Target, small ribosomal subunit protein uS17 from Thermoplasma acidophilum: MYTRNIGLDVKLPESECNDPHCPYHGKLSVRGQVLTGKVVSANMTKSAVVAREYQQYIPKYERKATKIKKYHVHVPDCIKIKPGDTVRFAECRKLAKTISFVIVEKVNQ

Starting antibody Fv: VH: QVQLQESGAGLVKPSETLSLTCGVAGGSINDYYHSWIRQPPGKGLEWIGEIYLRGQTNYNPSLKSRVTISVDTSKSQFSLKLSSVTAADTAVYYCARKGSEPELALYFAYWGQGTLVTVSS VL: DIQMTQSPSILSASVGDRVTITCRASQSVPDLLAWYQQKPGKAPTLVIYDADKLASGVPSRFSGTESGTEFTLTISSLQPDDFATYYCQQAWNGPYTFGQGTKLEIK

Here is the predicted structure of the unmutated complex.
């Protein structure tokens, strides 16, 4: 199986897969910057929820609130993840109503 | 609608293995992470662990050496085994699942009715 | 592990009162915090998710807030149906931990 170069500075997966939506082993192109986030849940086959923290300043109360942006991402079969893992993910074409990102790397296993 | 129902023996002898099954109806067992949560009588809630897609598990470190969670997809069931039980393991045991909607995917939206397991000679 | 500490452990109040229950996380859990209501002999039910959002079917008298690692559940005008035990729960890091509970009792 050919593991293609996806044009990003990421660690290649250790195994091969037959997932047509895999950026390495399928036909899925990725674009934009690679985002980093924490896997917090999955509720569908081959998908996950990845969270990124951000700070939101609230001028009326002169406080910062820590907020989460949730991304629904496709999980290629060649990348194994669990809640708590840090992952890198990139934008791709819309794969489902809420899924336009794909995991490209698991960080620090 | 997703429905969860616990079953198993309500009385377990000390040092033996507590064994429970959760039946899952109204949803695919393979698409969601499923959890066990327990509550000793008059006490608070303790997350025991969960089973991920493809059978991988994540356990509460305080129980990890004694806990096994497994799934039987052909029966739409997942199970809990807790070995070497003592009176401290007497509790109501709940199976639970996170919500189906994206905004609820992190929280326990579906709970079984709970089943009391008593550890007694 | 992230410890969740609730206060008070028991809260006595009358119908119509405004009550506030507090939950403090031992470290950051951003807004990944839920509140559950539990009545005797029943499973918990989700009341608040993402720290401040109402679950479906929950009356608007319930609200949640977040400030750093401190979270509150407020019931603006207590009704008889609201007397129960309330638990906070962080969903940020496993093991997912609950507060020890706050029993809300009729005065």
């Amino acid at each position: 199986m050919y593991t293609r170069n996806i044009g990003l500075d990421v660690k290649l997966p250790e195994s091969e897969c037959n997932d047509p939506h895999c950026p390495y082993h399928g036909k899925l192109s990725v674009r934009g910057q690679v985002l980093t986030g924490k896997v917090v849940s999955a509720n569908m086959t081959k998908s996950a929820v990845v969270a990124r923290e951000y700070q939101q300043y609230i001028p009326k109360y002169e406080r910062k609130a820590t907020k989460i942006k949730k991304y629904h991402v496709h999980v290629p079969d060649c990348i194994k993840i669990k809640p708590g893992d840090t992952v890198r993910f990139a934008e791709c074409r819309k794969l489902a109503k809420t899924i336009s990102f794909v995991i490209v790397e698991k960080v620090n296993q | 609608q997703v429905q969860l129902q616990e079953s198993g023996a309500g009385l377990v002898k000390p040092s033996e293995t507590l064994s429970l099954t959760c039946g899952v109806a109204g949803g695919s067992i393979n698409d969601y992470y499923h959890s066990w949560i327990r509550q000793p009588p008059g006490k608070g809630l303790e997350w025991i662990g969960e089973i991920y897609l493809r059978g991988q598990t994540n356990y509460n470190p305080s129980l990890k050496s004694r806990v096994t969670i497994s799934v039987d997809t052909s029966k739409s069931q997942f199970s809990l085994k807790l070995s070497s039980v003592t009176a401290a393991d007497t509790a109501v045991y709940y199976c639970a699942r996170k919500g189906s909607e994206p905004e609820l995917a992190l929280y326990f939206a579906y709970w079984g009715q709970g089943t009391l397991v008593t550890v007694s000679s | 592990d992230i410890q969740m500490t609730q206060s008070p452990s028991i809260l006595s109040a009358s119908v119509g009162d405004r009550v506030t229950i507090t939950c403090r996380a031992s470290q950051s859990v951003p807004d990944l915090l839920a509140w559950y209501q539990q009545k005797p002999g029943k499973a918990p039910t989700l009341v608040i998710y993402d720290a401040d959002k109402l679950a479906s079917g929950v009356p608007s008298r319930f609200s949640g807030t977040e400030s750093g690692t401190e979270f509150t559940l407020t019931i603006s005008s207590l009704q008889p149906d609201d007397f129960a035990t309330y638990y906070c729960q962080q969903a940020w890091n496993g093991p997912y931990t609950f507060g020890q509970g706050t029993k809300l009792e009729i005065k």

The site combined a hydrophobic strand surface (Val40, Ala42, Ile68), flanked by Lys38 and Lys70, with loops bearing Met44, Thr45 and Asp77. Binder residues are marked HC (heavy chain) or LC (light chain) and numbered sequentially along each chain; unmarked residues belong to the target. Every structure and binding verdict here came from computation rather than experiment.

Trial 1 made HC p.Tyr32Asn in CDR-H1, where the tyrosine rested against Asn43. Relative to the starting design, predicted affinity was lowered. The variant could not be placed reliably on the target, so the cause remained unclear.

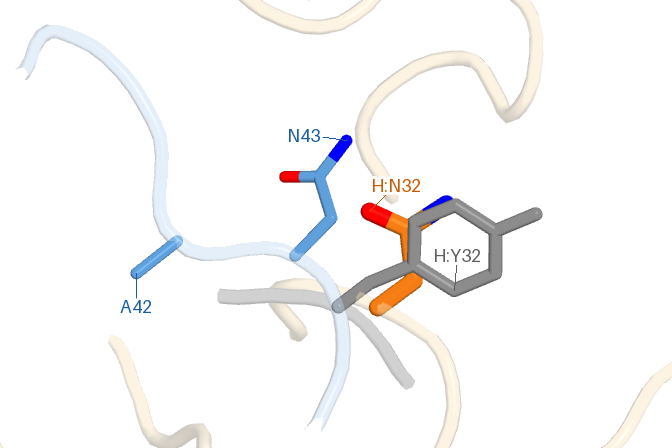
HC p.Tyr32Asn near Ala42 and Asn43, with the old side chain gray, the new one orange and target residues blue. Each close-up shows one of several predicted models, with close polar atoms joined by dashes; the discussion ignores those that don't recur across predictions.

Trial 2 combined HC p.Glu103Trp + LC p.Asp31Glu + LC p.Asp50Trp + LC p.Trp92Tyr. HC Glu103 had grazed Lys70, and LC Asp31 had brushed Lys67 and Ile68. LC Asp50 had formed a salt bridge with Lys70, while LC Trp92 lay against Lys38, Glu53 and Ile68. Once these mutations were introduced, the Fv became a weaker predicted binder. No dependable pose emerged. Losing the salt bridge may have contributed, but no mutation was isolated.

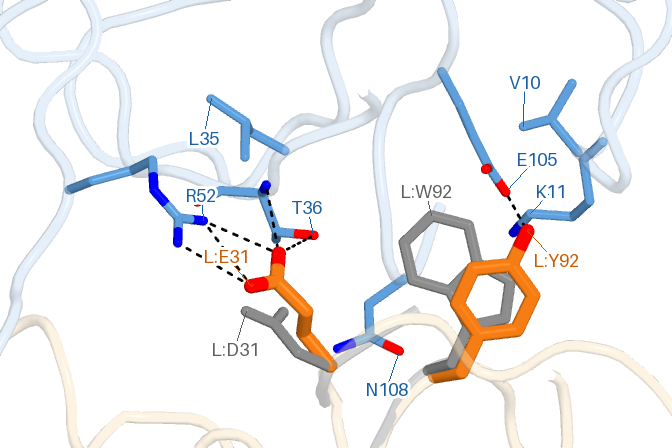
LC p.Trp92Tyr + LC p.Asp31Glu, with the old binder overlaid on the new pose, near Leu35, Thr36 and Arg52.

Trial 3 combined HC p.Asp31Ser + LC p.Pro30His + LC p.Asp50Trp + LC p.Trp92Asp. HC Asp31 had hydrogen-bonded to Met44 and Thr45, LC Pro30 had touched Ile68, and LC Asp50 and LC Trp92 had engaged Lys70 and Lys38, respectively. Computed verdict: impaired binder. The new contacts were uncertain, and blame could not be divided among the mutations.

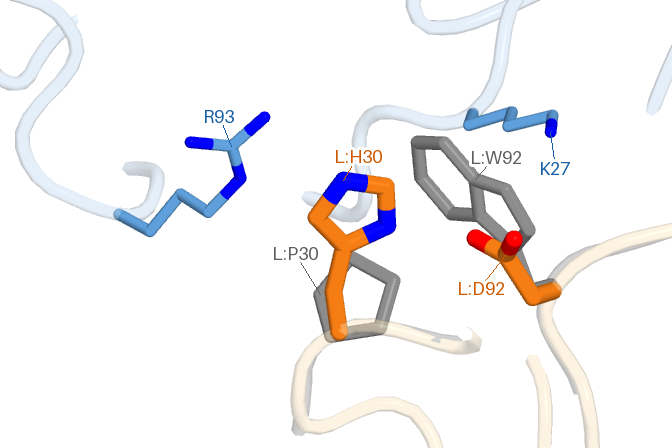
LC p.Trp92Asp + LC p.Pro30His, with the old binder overlaid on the new pose, near Lys27 and Arg93.

Trial 4 made HC p.Asp31Val, replacing a residue that hydrogen-bonded to Thr45 and met Met44 through packing and a backbone hydrogen bond. Modelled affinity was neither clearly raised nor lowered, and the mutation was not kept. Although the pose was uncertain, the result suggested that this carboxylate was dispensable.

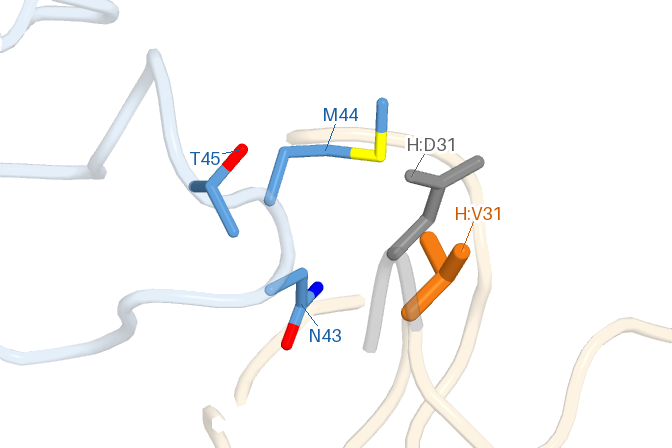
HC p.Asp31Val beside Asn43, Met44 and Thr45.

Trial 5 made LC p.Leu32Glu in CDR-L1, where leucine had packed against Ile68. With glutamate there, the Fv was predicted to bind more weakly. No trustworthy pose was found, but burying a charge against hydrophobic residues would probably be costly.

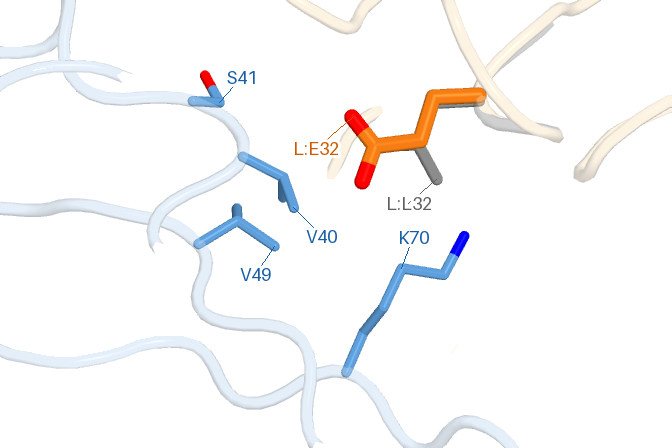
LC p.Leu32Glu, with the old binder overlaid on the new pose, near Val40, Ser41, Val49 and Lys70.

Trial 6 made LC p.Asp50Lys at the CDR-L2 salt-bridge partner of Lys70. Predicted verdict: impaired binder. The geometry was unresolved, though the charge reversal plausibly turned attraction into repulsion.

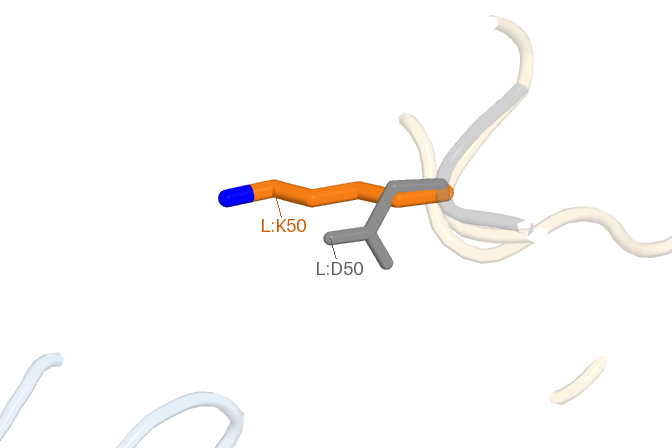
LC p.Asp50Lys, with the old binder overlaid on the new pose and no target residue near enough to draw.

Trial 7 made LC p.Trp92Glu in CDR-L3. The tryptophan had covered Lys38, Glu53 and Ile68, with a backbone hydrogen bond to Lys38. Expected affinity fell relative to the running best, still the starting design. New contacts could not be assigned. Glutamate likely lacked the ring's packing surface and may have been repelled by Glu53.

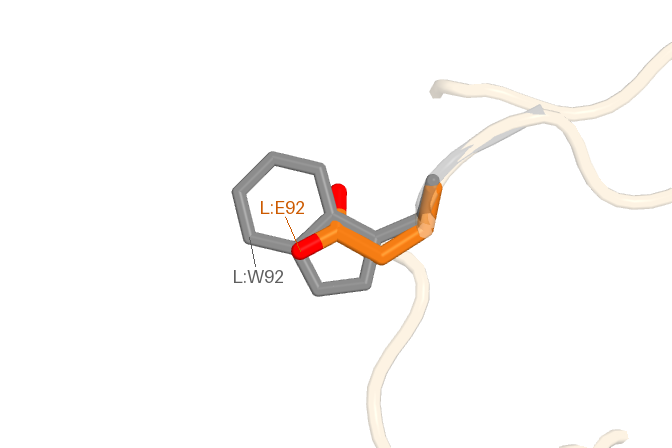
LC p.Trp92Glu, with the old binder overlaid on the new pose and no target residue within drawing range.

Trial 8 made HC p.Leu106Val in CDR-H3, where leucine had contacted Val40 and Ser41. The Fv became a far tighter predicted binder and the new running best. Valine retained the Val40 contact, and HC Glu103 gained a backbone hydrogen bond to Lys70. The shorter side chain may have let the loop settle closer to the strands.

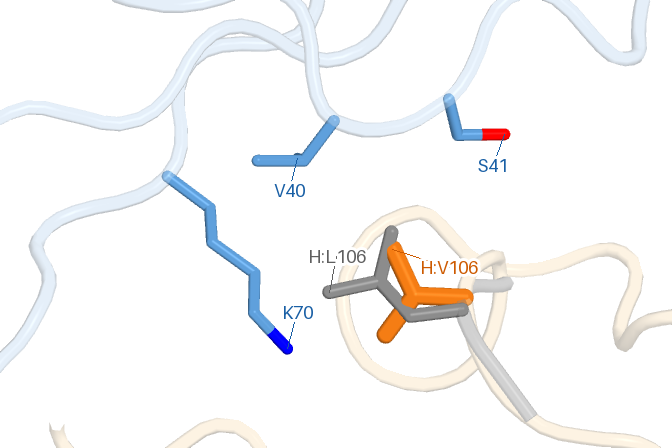
HC p.Leu106Val with Val40, Ser41 and Lys70.

Trial 9 made LC p.Asn93Tyr, replacing a hydrogen-bond partner of Lys38. Computed verdict: severely impaired binder. No reliable pose was obtained. The bulky ring may have both removed the polar contact and crowded this edge of the site.

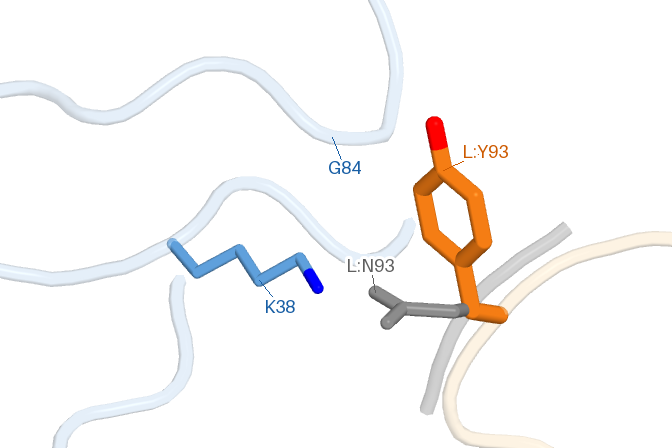
LC p.Asn93Tyr with Lys38 and Gly84.

Trial 10 combined HC p.Tyr33Asn + HC p.Ala105Leu + LC p.Pro30Tyr + LC p.Leu32Phe. In the running best, HC Tyr33 touched Ala42, Asn43 and Pro83, and HC Ala105 made a backbone hydrogen bond to Ser41. LC Pro30 met Glu53, Thr66 and Ile68, while LC Leu32 met Val40. Predicted affinity was raised, and all four were carried forward.

HC Asn33 now hydrogen-bonded to the Ala42 backbone, and HC Leu105 reached Val49 and His72. LC Tyr30 hydrogen-bonded to Glu53 while touching Ile68, and LC Phe32 spanned Val40, Ala51, Ile68 and Lys70. Elsewhere, backbone hydrogen bonds to Thr45 and Asn43 formed, while the one from HC Glu103 to Lys70 disappeared. Fuller hydrophobic coverage was a plausible reason, but the credit belonged to the set.

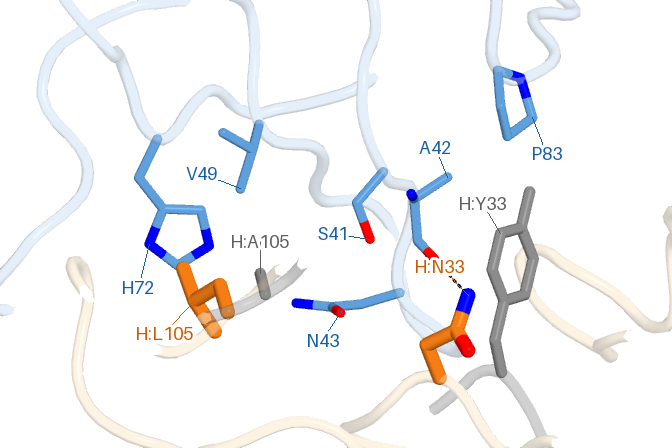
HC p.Tyr33Asn + HC p.Ala105Leu among Ser41, Ala42, Asn43, Val49, His72 and Pro83.

Trial 11 combined HC p.Asn30Ser + HC p.Ala109Gly + LC p.Trp92Tyr + LC p.Asn93Glu. HC Asn30 had hydrogen-bonded to Thr45, and HC Ala109 had no persistent contact. LC Trp92 had covered Lys38, Val40, Ala51 and Ile68, and LC Asn93 had bonded to Lys38. Modelled verdict: roughly equivalent binder, not retained. HC Ser30 kept the backbone pairing with Thr45, LC Tyr92 packed only against Lys38, and LC Glu93 formed a salt bridge with that lysine. The added charge pair may have offset the reduced packing.

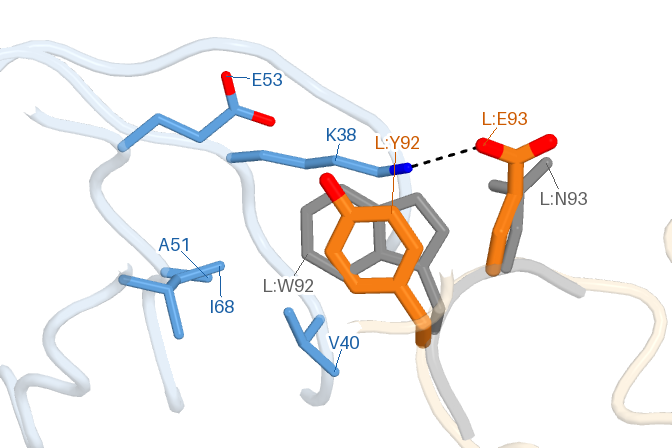
LC p.Trp92Tyr + LC p.Asn93Glu with Lys38, Val40, Ala51, Glu53 and Ile68.

Trial 12 made HC p.Tyr32Gly, at a tyrosine that by then only skimmed Asn43 and Met44. Computed affinity was slightly raised, and this became the running best. Glycine made a backbone-to-backbone hydrogen bond with Met44, while LC Tyr30 lost its bond to Glu53. Glycine's conformational freedom may have eased the backbone pairing. Asparagine offers less of that freedom, although it was tested in a different background.

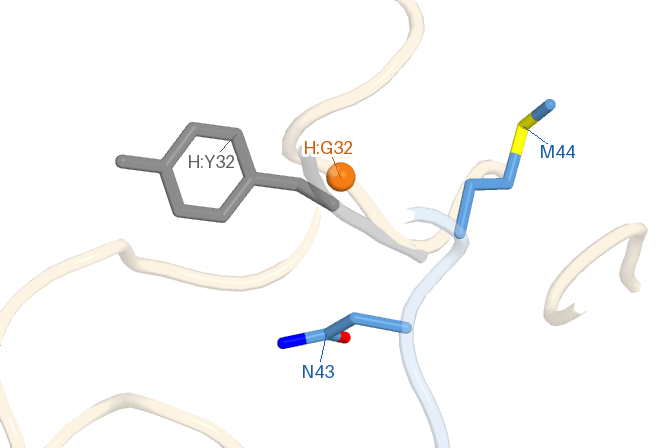
HC p.Tyr32Gly beside Asn43 and Met44.

Trial 13 made LC p.Tyr30His, where tyrosine leaned on Ile68. The Fv was predicted to bind neither appreciably more tightly nor more weakly, so tyrosine stayed. Histidine preserved the contact while CDR-H2 contacts shifted, suggesting that either ring sufficed.

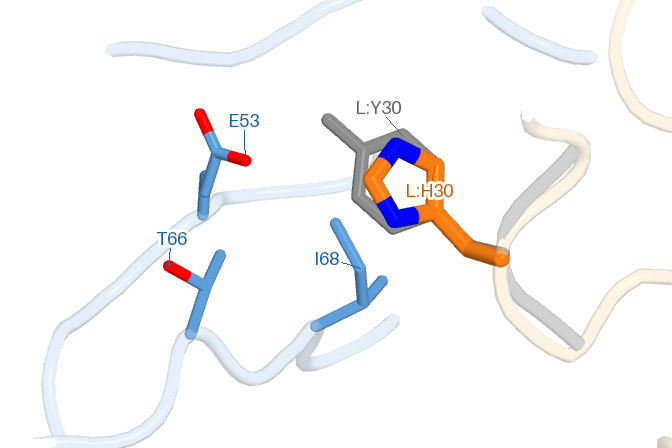
LC p.Tyr30His with Glu53, Thr66 and Ile68.

Trial 14 made HC p.Pro102Ser, where proline touched Thr98. Predicted verdict: about equivalent binder, leaving the running best unchanged. Serine also touched Thr98, with some contacts exchanged elsewhere, so the proline ring seemed unnecessary.

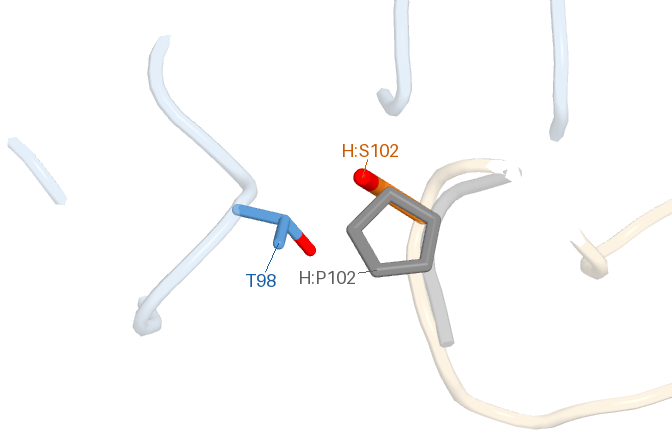
HC p.Pro102Ser beside Thr98.

The overall best was the trial 12 design, predicted to bind far better than the start, with moderate confidence in its modelled interface. It carried HC p.Tyr32Gly + HC p.Tyr33Asn + HC p.Ala105Leu + HC p.Leu106Val + LC p.Pro30Tyr + LC p.Leu32Phe.

Final sequence: VH: QVQLQESGAGLVKPSETLSLTCGVAGGSINDGNHSWIRQPPGKGLEWIGEIYLRGQTNYNPSLKSRVTISVDTSKSQFSLKLSSVTAADTAVYYCARKGSEPELLVYFAYWGQGTLVTVSS VL: DIQMTQSPSILSASVGDRVTITCRASQSVYDFLAWYQQKPGKAPTLVIYDADKLASGVPSRFSGTESGTEFTLTISSLQPDDFATYYCQQAWNGPYTFGQGTKLEIK

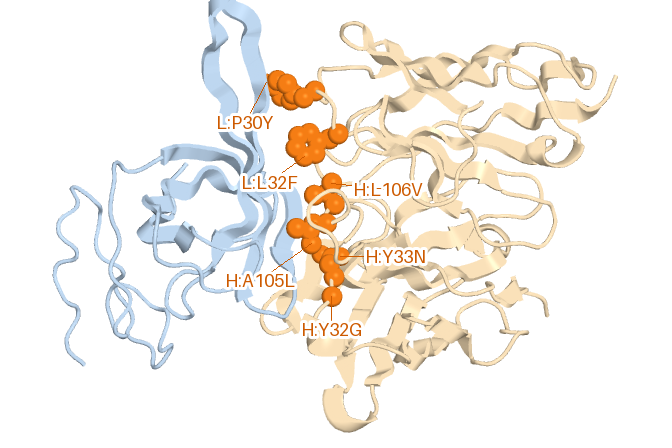
The whole final complex, with the target pale blue, the binder pale orange and side chains differing from the start as orange spheres.

The predictions favored close hydrophobic coverage of Val40, Val49, Ala51 and Ile68. Compact valine at HC 106 gave the clearest single gain, while leucine at HC 105 and phenylalanine at LC 32 were supported only as part of a group. They also favored an aromatic ring at LC 92, an acid at LC 50 facing Lys70, and a modest polar or acidic side chain at LC 93 facing Lys38. Along Ala42 to Thr45, the preferred design relied on hydrogen bonds to the target backbone, with glycine at HC 32 and asparagine at HC 33. HC Arg54 paired with Asp77 but was never varied, and HC 31, HC 102 and LC 30 each tolerated a substitution. The predictions argued against glutamate at LC 32 or LC 92, lysine at LC 50, asparagine at HC 32 and, especially, tyrosine at LC 93.